# Substitutions in a minibinder against an HPt domain-containing protein

The target is an HPt domain-containing protein from Burkholderiales.

Target sequence: MPTDYSPGHAPIYLDPARALEQIGDSTALHEMLDMLQTALDRDIPQIFQCLAAHDVSAANRLLHSLKGFIPIFCVDALCDHVAQVEQLSKSGSAAEVETAYALLSPKLVQLQTEIDAHLG

Starting binder sequence: SARLRRQLRRLFRAFMAQLRGDGPTAREIMAPYTEEEADELEEYLERNPKAGSFLLRFFRRLRRLARQ

All structures and effects on binding described here are computed predictions, not laboratory measurements.

1. The first round makes four binder substitutions: R to V at position 9, L to Q at 19, D to E at 22 and N to R at 48. Against the target, this form is predicted to perform far better than the starting design. In helix 1, V9 trades a salt bridge with target E31 for packing against A28 and E31, while Q19 keeps the leucine's neighbours, target S65, G68 and F69. In the loops, R48 settles against target Q22 and G24, and E22 makes no lasting contact. No single substitution can be credited, and all four enter the reference, the best design so far.

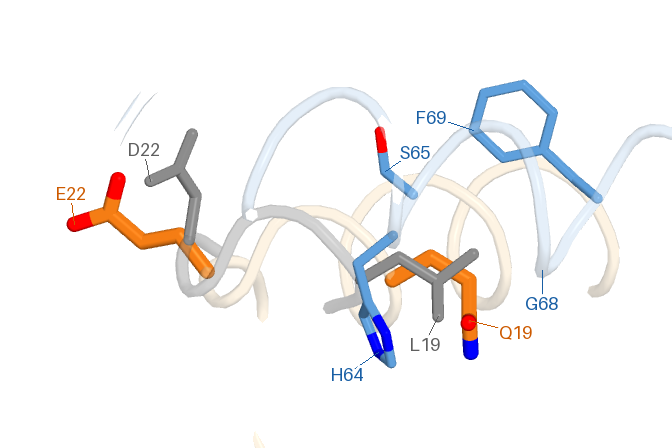
L to Q at position 19 and D to E at 22, with old side chains gray, new ones orange, and target H64, S65, G68 and F69 blue. Each close-up shows one of several predicted models, with close polar atoms joined by dashes; only those that persist from model to model count as bonds in the text.

2. The substitution is G to A at position 52. It probably leaves the binder holding the target less tightly, by prediction, and is discarded. Either loop residue only grazes target Q22, but binder F15 loses target I72, and binder Q19 loses target G68 and F69. The loop may need glycine's backbone freedom to seat the binder.

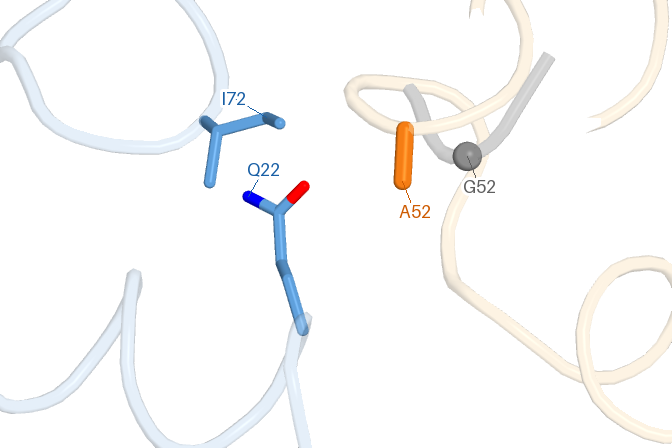
G to A at position 52, with the old binder laid onto the new pose, and target Q22 and I72.

3. This round combines R to L at position 5, F to R at 12, R to Q at 48 and A to I at 51. The variant is modelled as associating far less readily than the reference and is dropped. It cannot be placed reliably, so its contacts are unknown. In the reference, F12 of helix 1 lies among target M32, M35, I72 and F73, and binder R5 forms a salt bridge with target D25. Burying a charge in that nonpolar patch is a plausible cause, though not an isolated one.

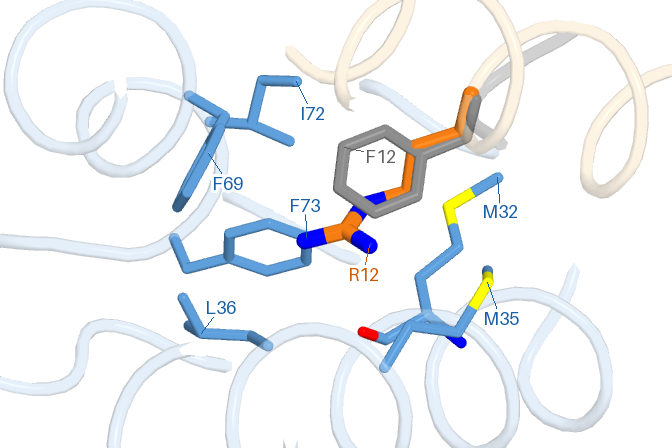
F to R at position 12, laid onto the earlier pose, with target M32, M35, L36, F69, I72 and F73.

4. P to L at position 49, compared with the reference, gives weaker predicted binding. This loop residue moves from target E21 to Q22, and binder Y44 loses its hydrogen bond to the backbone of target G24. Binder F15 and Q19 also lose packing. Proline, which may hold the loop in shape, stays.

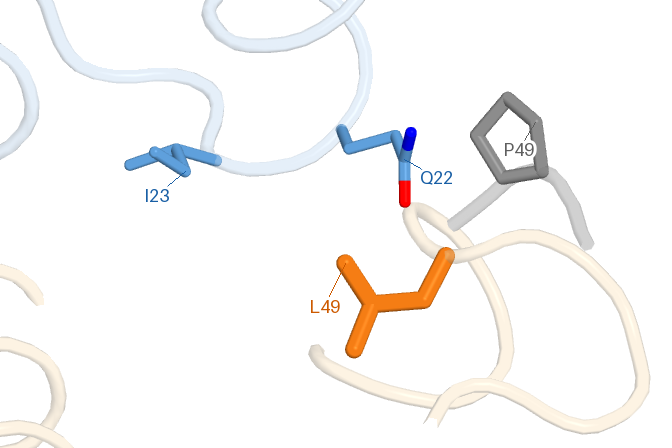
P to L at position 49, with the old binder laid onto the new pose, and target Q22 and I23.

5. The substitutions are F to D at position 12, M to F at 16, R to D at 48 and L to D at 55. Against the target, this form is expected to perform far worse than the reference and is set aside. No dependable bound arrangement emerges. Aspartate seems ill suited to the nonpolar surface that binder F12 covers, but any of the other changes may contribute.

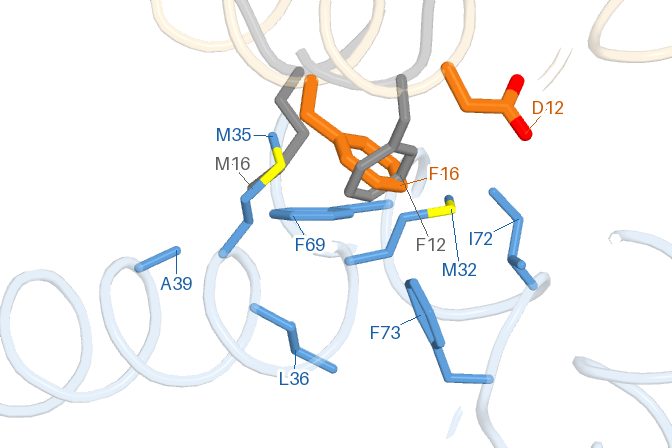
F to D at position 12 and M to F at 16, with target M32, M35, L36, A39, F69, I72 and F73.

6. S to N at position 1 probably leaves predicted binding about as tight as before. Neither small polar residue engages the target steadily from the tip of the binder chain, and the reference keeps serine.

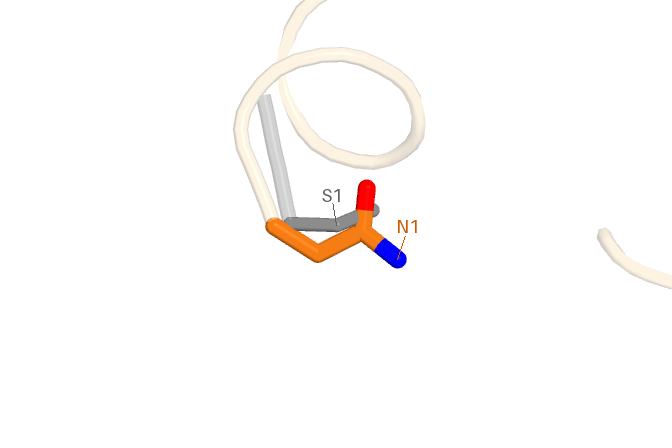
S to N at position 1, with no target residue near enough to draw.

7. With F to D at position 15, the binder is predicted to associate far less readily than the reference. The ring reaches from helix 1 across target G68, F69 and I72, whereas aspartate finds no stable partner. Glycine has no side chain, so target G68 probably leaves a shallow surface that a broad ring covers well and a short, charged group cannot. F15 is retained.

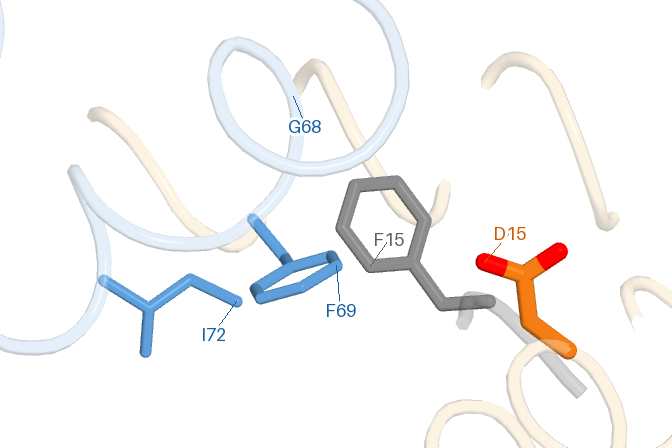
F to D at position 15, with target G68, F69 and I72.

8. R to A at position 13, set against the reference, is roughly equivalent in computed binding. Arginine in helix 1 rests on target M35, which alanine only brushes, and binder F15 slips off target I72. Neither contact appears decisive alone. The reference is unchanged.

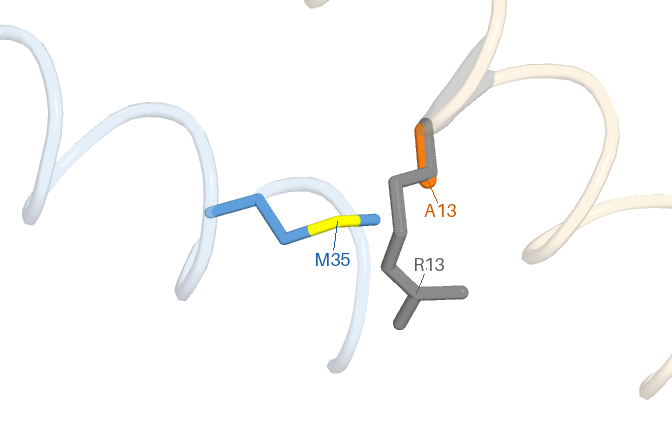
R to A at position 13, with target M35.

9. The substitution is F to K at position 54. Against the target, this form is predicted to perform better than the reference and replaces it. From helix 4, lysine keeps the ring's contacts with target P71 and I72 and adds a hydrogen bond to the backbone of target G68. Its hydrocarbon stem can pack while its amino group donates the bond. The gain could come from that bond or from removing a bulky ring, and this round cannot separate the two.

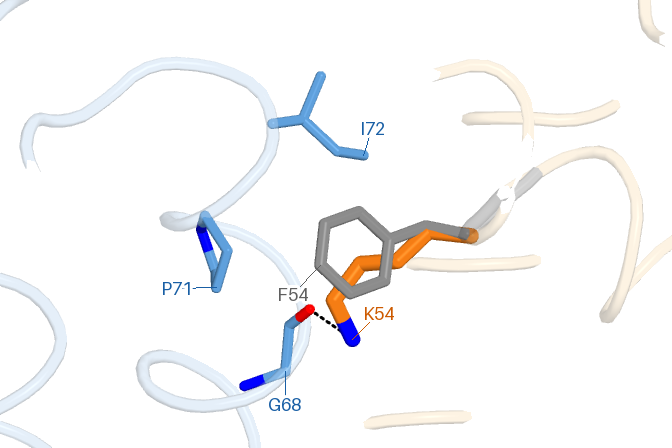
F to K at position 54, with target G68, P71 and I72.

10. This round combines M to I at position 16, Y to K at 44, R to F at 48 and A to P at 51. Together they probably leave the modelled binder attached far less tightly, and none is kept. In helix 3, Y44 hydrogen-bonds to the backbone of target I23 and G24, while K44 holds only I23. Binder I16 still meets target M35 and F69, binder F48 lies against target Q22 and I23, and binder P51 has no steady partner. Binder F15 and Q19 also lose packing, so the damage may have several sources.

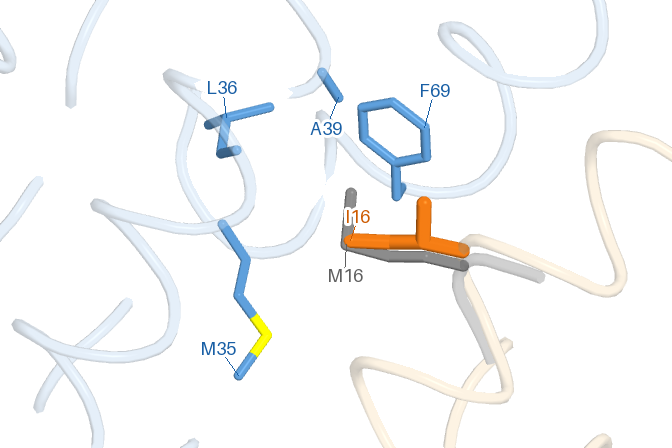
M to I at position 16, with target M35, L36, A39 and F69.

11. With F to Y at position 15, the variant is expected to associate about as readily as the reference. Tyrosine preserves the packing against target G68, F69 and I72 and gains a hydrogen bond to the G68 backbone, while binder K54 loses its own. Taken with round 7, this suggests that the aromatic ring is what matters. Phenylalanine stays.

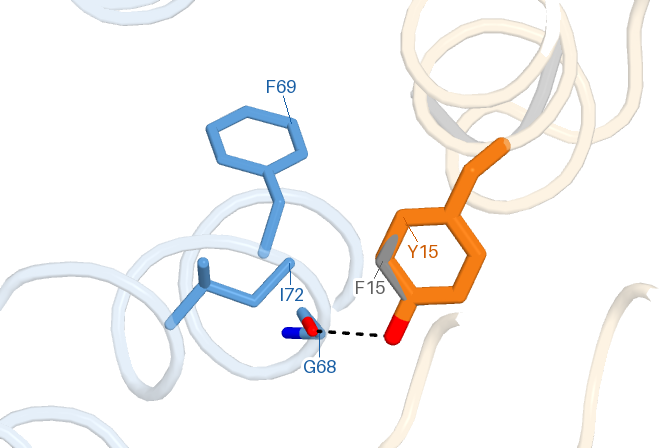
F to Y at position 15, with target G68, F69 and I72.

12. L to K at position 8, compared with the reference, gives far weaker predicted binding and is rejected. Leucine in helix 1 touches target A28. Lysine instead reaches target I23 and M32 and hydrogen-bonds to the I23 backbone, while binder Y44 loses its bonds to target I23 and G24. The lysine appears to displace the tyrosine, so a new hydrogen bond may cost more than it supplies.

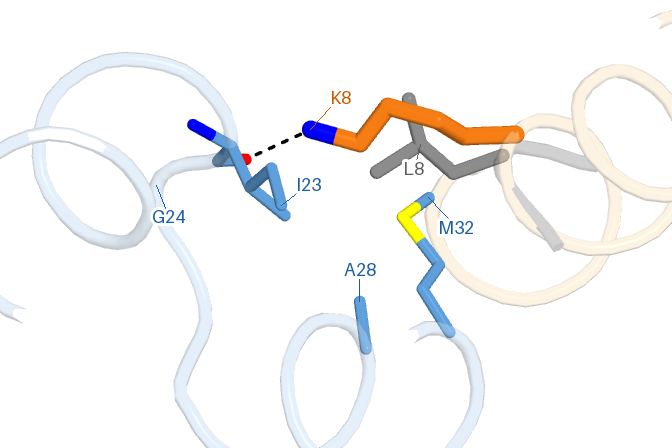
L to K at position 8, with target I23, G24, A28 and M32.

13. The substitution is K to P at position 50. Against the target, this form is computed to perform better than the reference and is carried forward. Lysine has no lasting contact, but proline nestles against target Q22. Binder R48 exchanges its contact with target G24 for a hydrogen bond to the backbone of target E21, and binder Y44 gains packing against target I23. Proline restricts the backbone and may steady the loop in a shape that suits this surface.

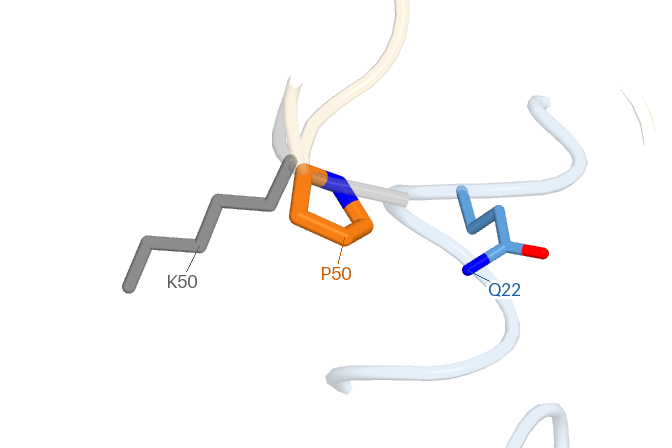
K to P at position 50, with target Q22.

14. Y to W at position 44 probably leaves the binder less tightly bound in the prediction, so tyrosine remains. Tryptophan keeps the hydrogen bond to target I23 but merely touches G24. Binder R48 loses its bond to target E21, and binder P50 parts from target Q22. The larger ring, lacking a hydroxyl, seems unable to reproduce tyrosine's fit.

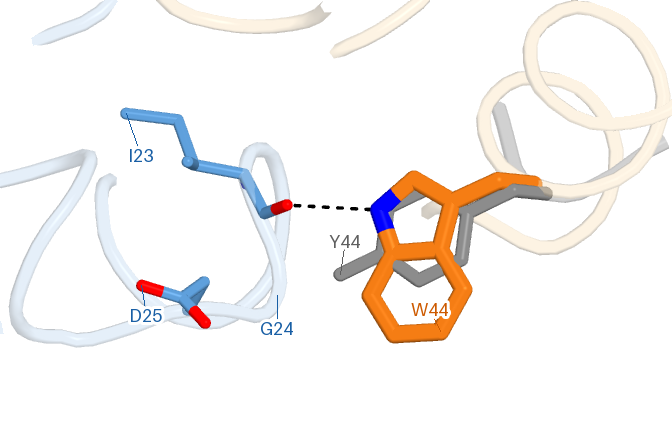
Y to W at position 44, with target I23, G24 and D25.

15. With M to A at position 16, the binder is modelled as associating far less readily than the reference. Methionine extends from helix 1 to both M35 and F69 of the target, while alanine reaches only F69. Binder K54 also loses its hydrogen bond, but round 11 tolerates that loss, so a gap in the nonpolar packing is the likelier cause. M16 is kept.

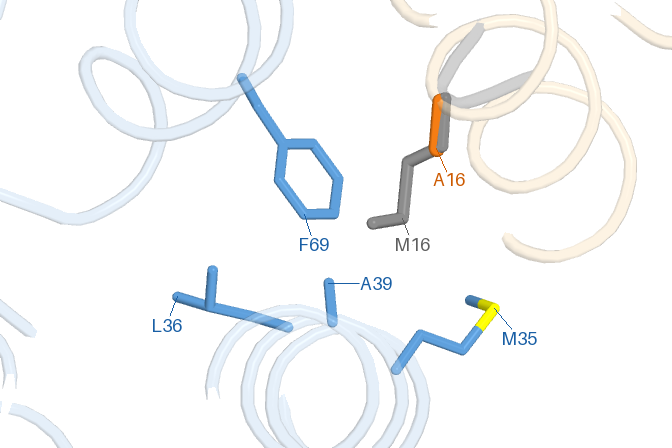
M to A at position 16, with target M35, L36, A39 and F69.

16. The substitutions are V to L at position 9, F to Y at 12, R to H at 48 and P to Q at 50. Relative to the reference, predicted binding is far weaker, and all are discarded. Binder L9 adds a contact with target M32, and binder Y12 and Q50 keep their predecessors' neighbours. However, binder H48 lacks the hydrogen bond to target E21, and binder P49 and S53 come away from target E21 and Q22. A loosened loop or a hydroxyl in the nonpolar patch could be responsible.

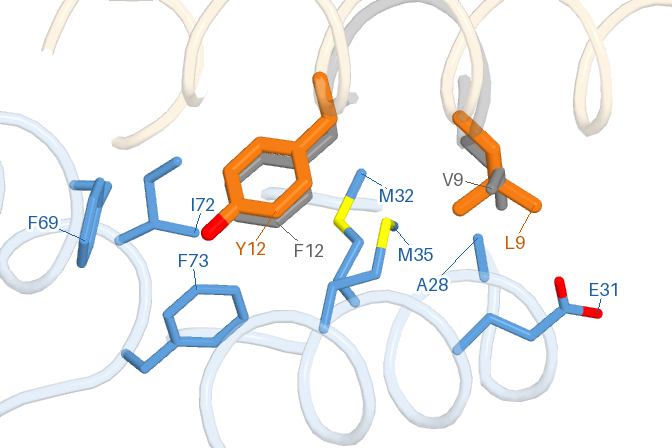
F to Y at position 12 and V to L at 9, with target A28, E31, M32, M35, F69, I72 and F73.

17. The substitution is P to E at position 49. Against the target, this form is predicted to perform worse than the reference and is dropped. Glutamate leaves target E21 and only skims Q22, which binder P50 also releases. Repulsion from E21 is possible, but uncharged leucine also does worse here, so losing proline's shape better explains both results.

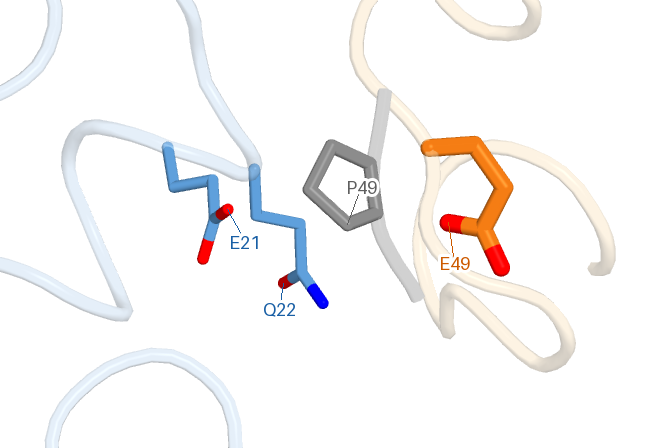
P to E at position 49, with target E21 and Q22.

18. S to R at position 53 probably leaves the binder with a looser computed hold on the target. Serine in the loop sits against target Q22, whereas arginine makes no steady contact, and binder P50 also loses Q22. The site may favor a small side chain, and serine is retained.

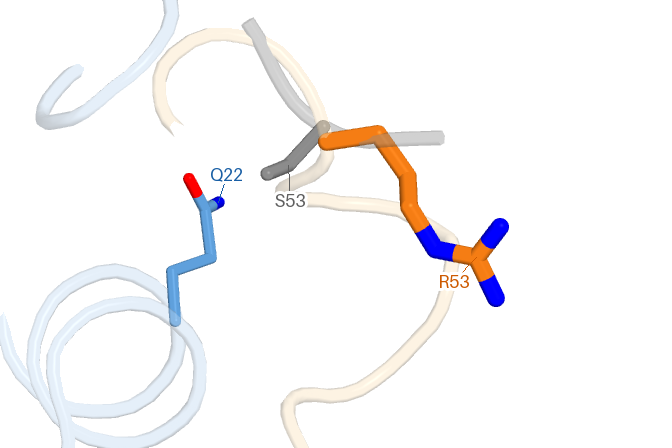
S to R at position 53, with target Q22.

19. With K to S at position 54, the variant is predicted to associate about as readily as the reference, which keeps lysine. Serine gives up both the hydrogen bond to target G68 and the contact with target P71 at no evident cost. The gain in round 9 therefore seems to owe more to removing phenylalanine than to lysine's bond.

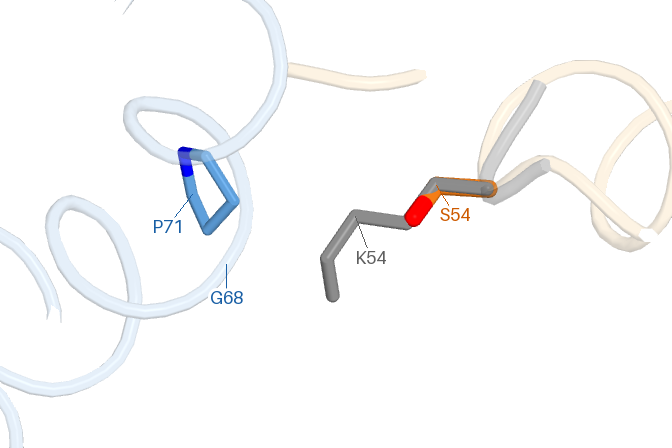
K to S at position 54, with target G68 and P71.

The best design overall is the reference from round 13, predicted to bind far better than the start, with a confidently modelled interface. It carries R to V at position 9, L to Q at 19, D to E at 22, N to R at 48, K to P at 50 and F to K at 54.

Final binder sequence: SARLRRQLVRLFRAFMAQQRGEGPTAREIMAPYTEEEADELEEYLERRPPAGSKLLRFFRRLRRLARQ

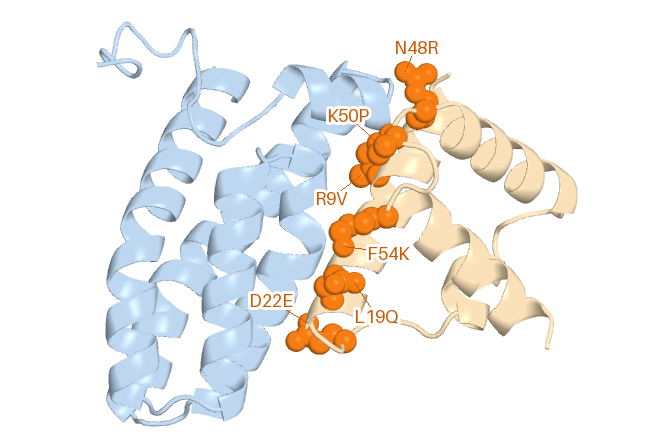
The whole final complex, with the target pale blue, the binder pale orange, and side chains that differ from the start as orange spheres.

The predictions favor a binder whose first helix covers the target's nonpolar surface. They favor phenylalanine at position 12 against target M32, M35, I72 and F73, an aromatic ring at 15 over target G68 and F69, and a long nonpolar side chain such as methionine at 16, spanning target M35 and F69. Along target E21 to G24, they favor backbone hydrogen bonds and a closely fitting loop, with tyrosine at binder position 44, prolines at 49 and 50, glycine at 52 and serine at 53. Binder V9, Q19 and R48 also contact the target, but their separate contributions are untested.

Binder positions 1 and 13 tolerate the substitutions tried, and position 54 accepts lysine or serine in preference to phenylalanine. The predictions argue against placing charge on the nonpolar patch, shortening residue 16 to alanine, putting lysine at 8 where it may compete with Y44, and replacing the residues that appear to shape the loop.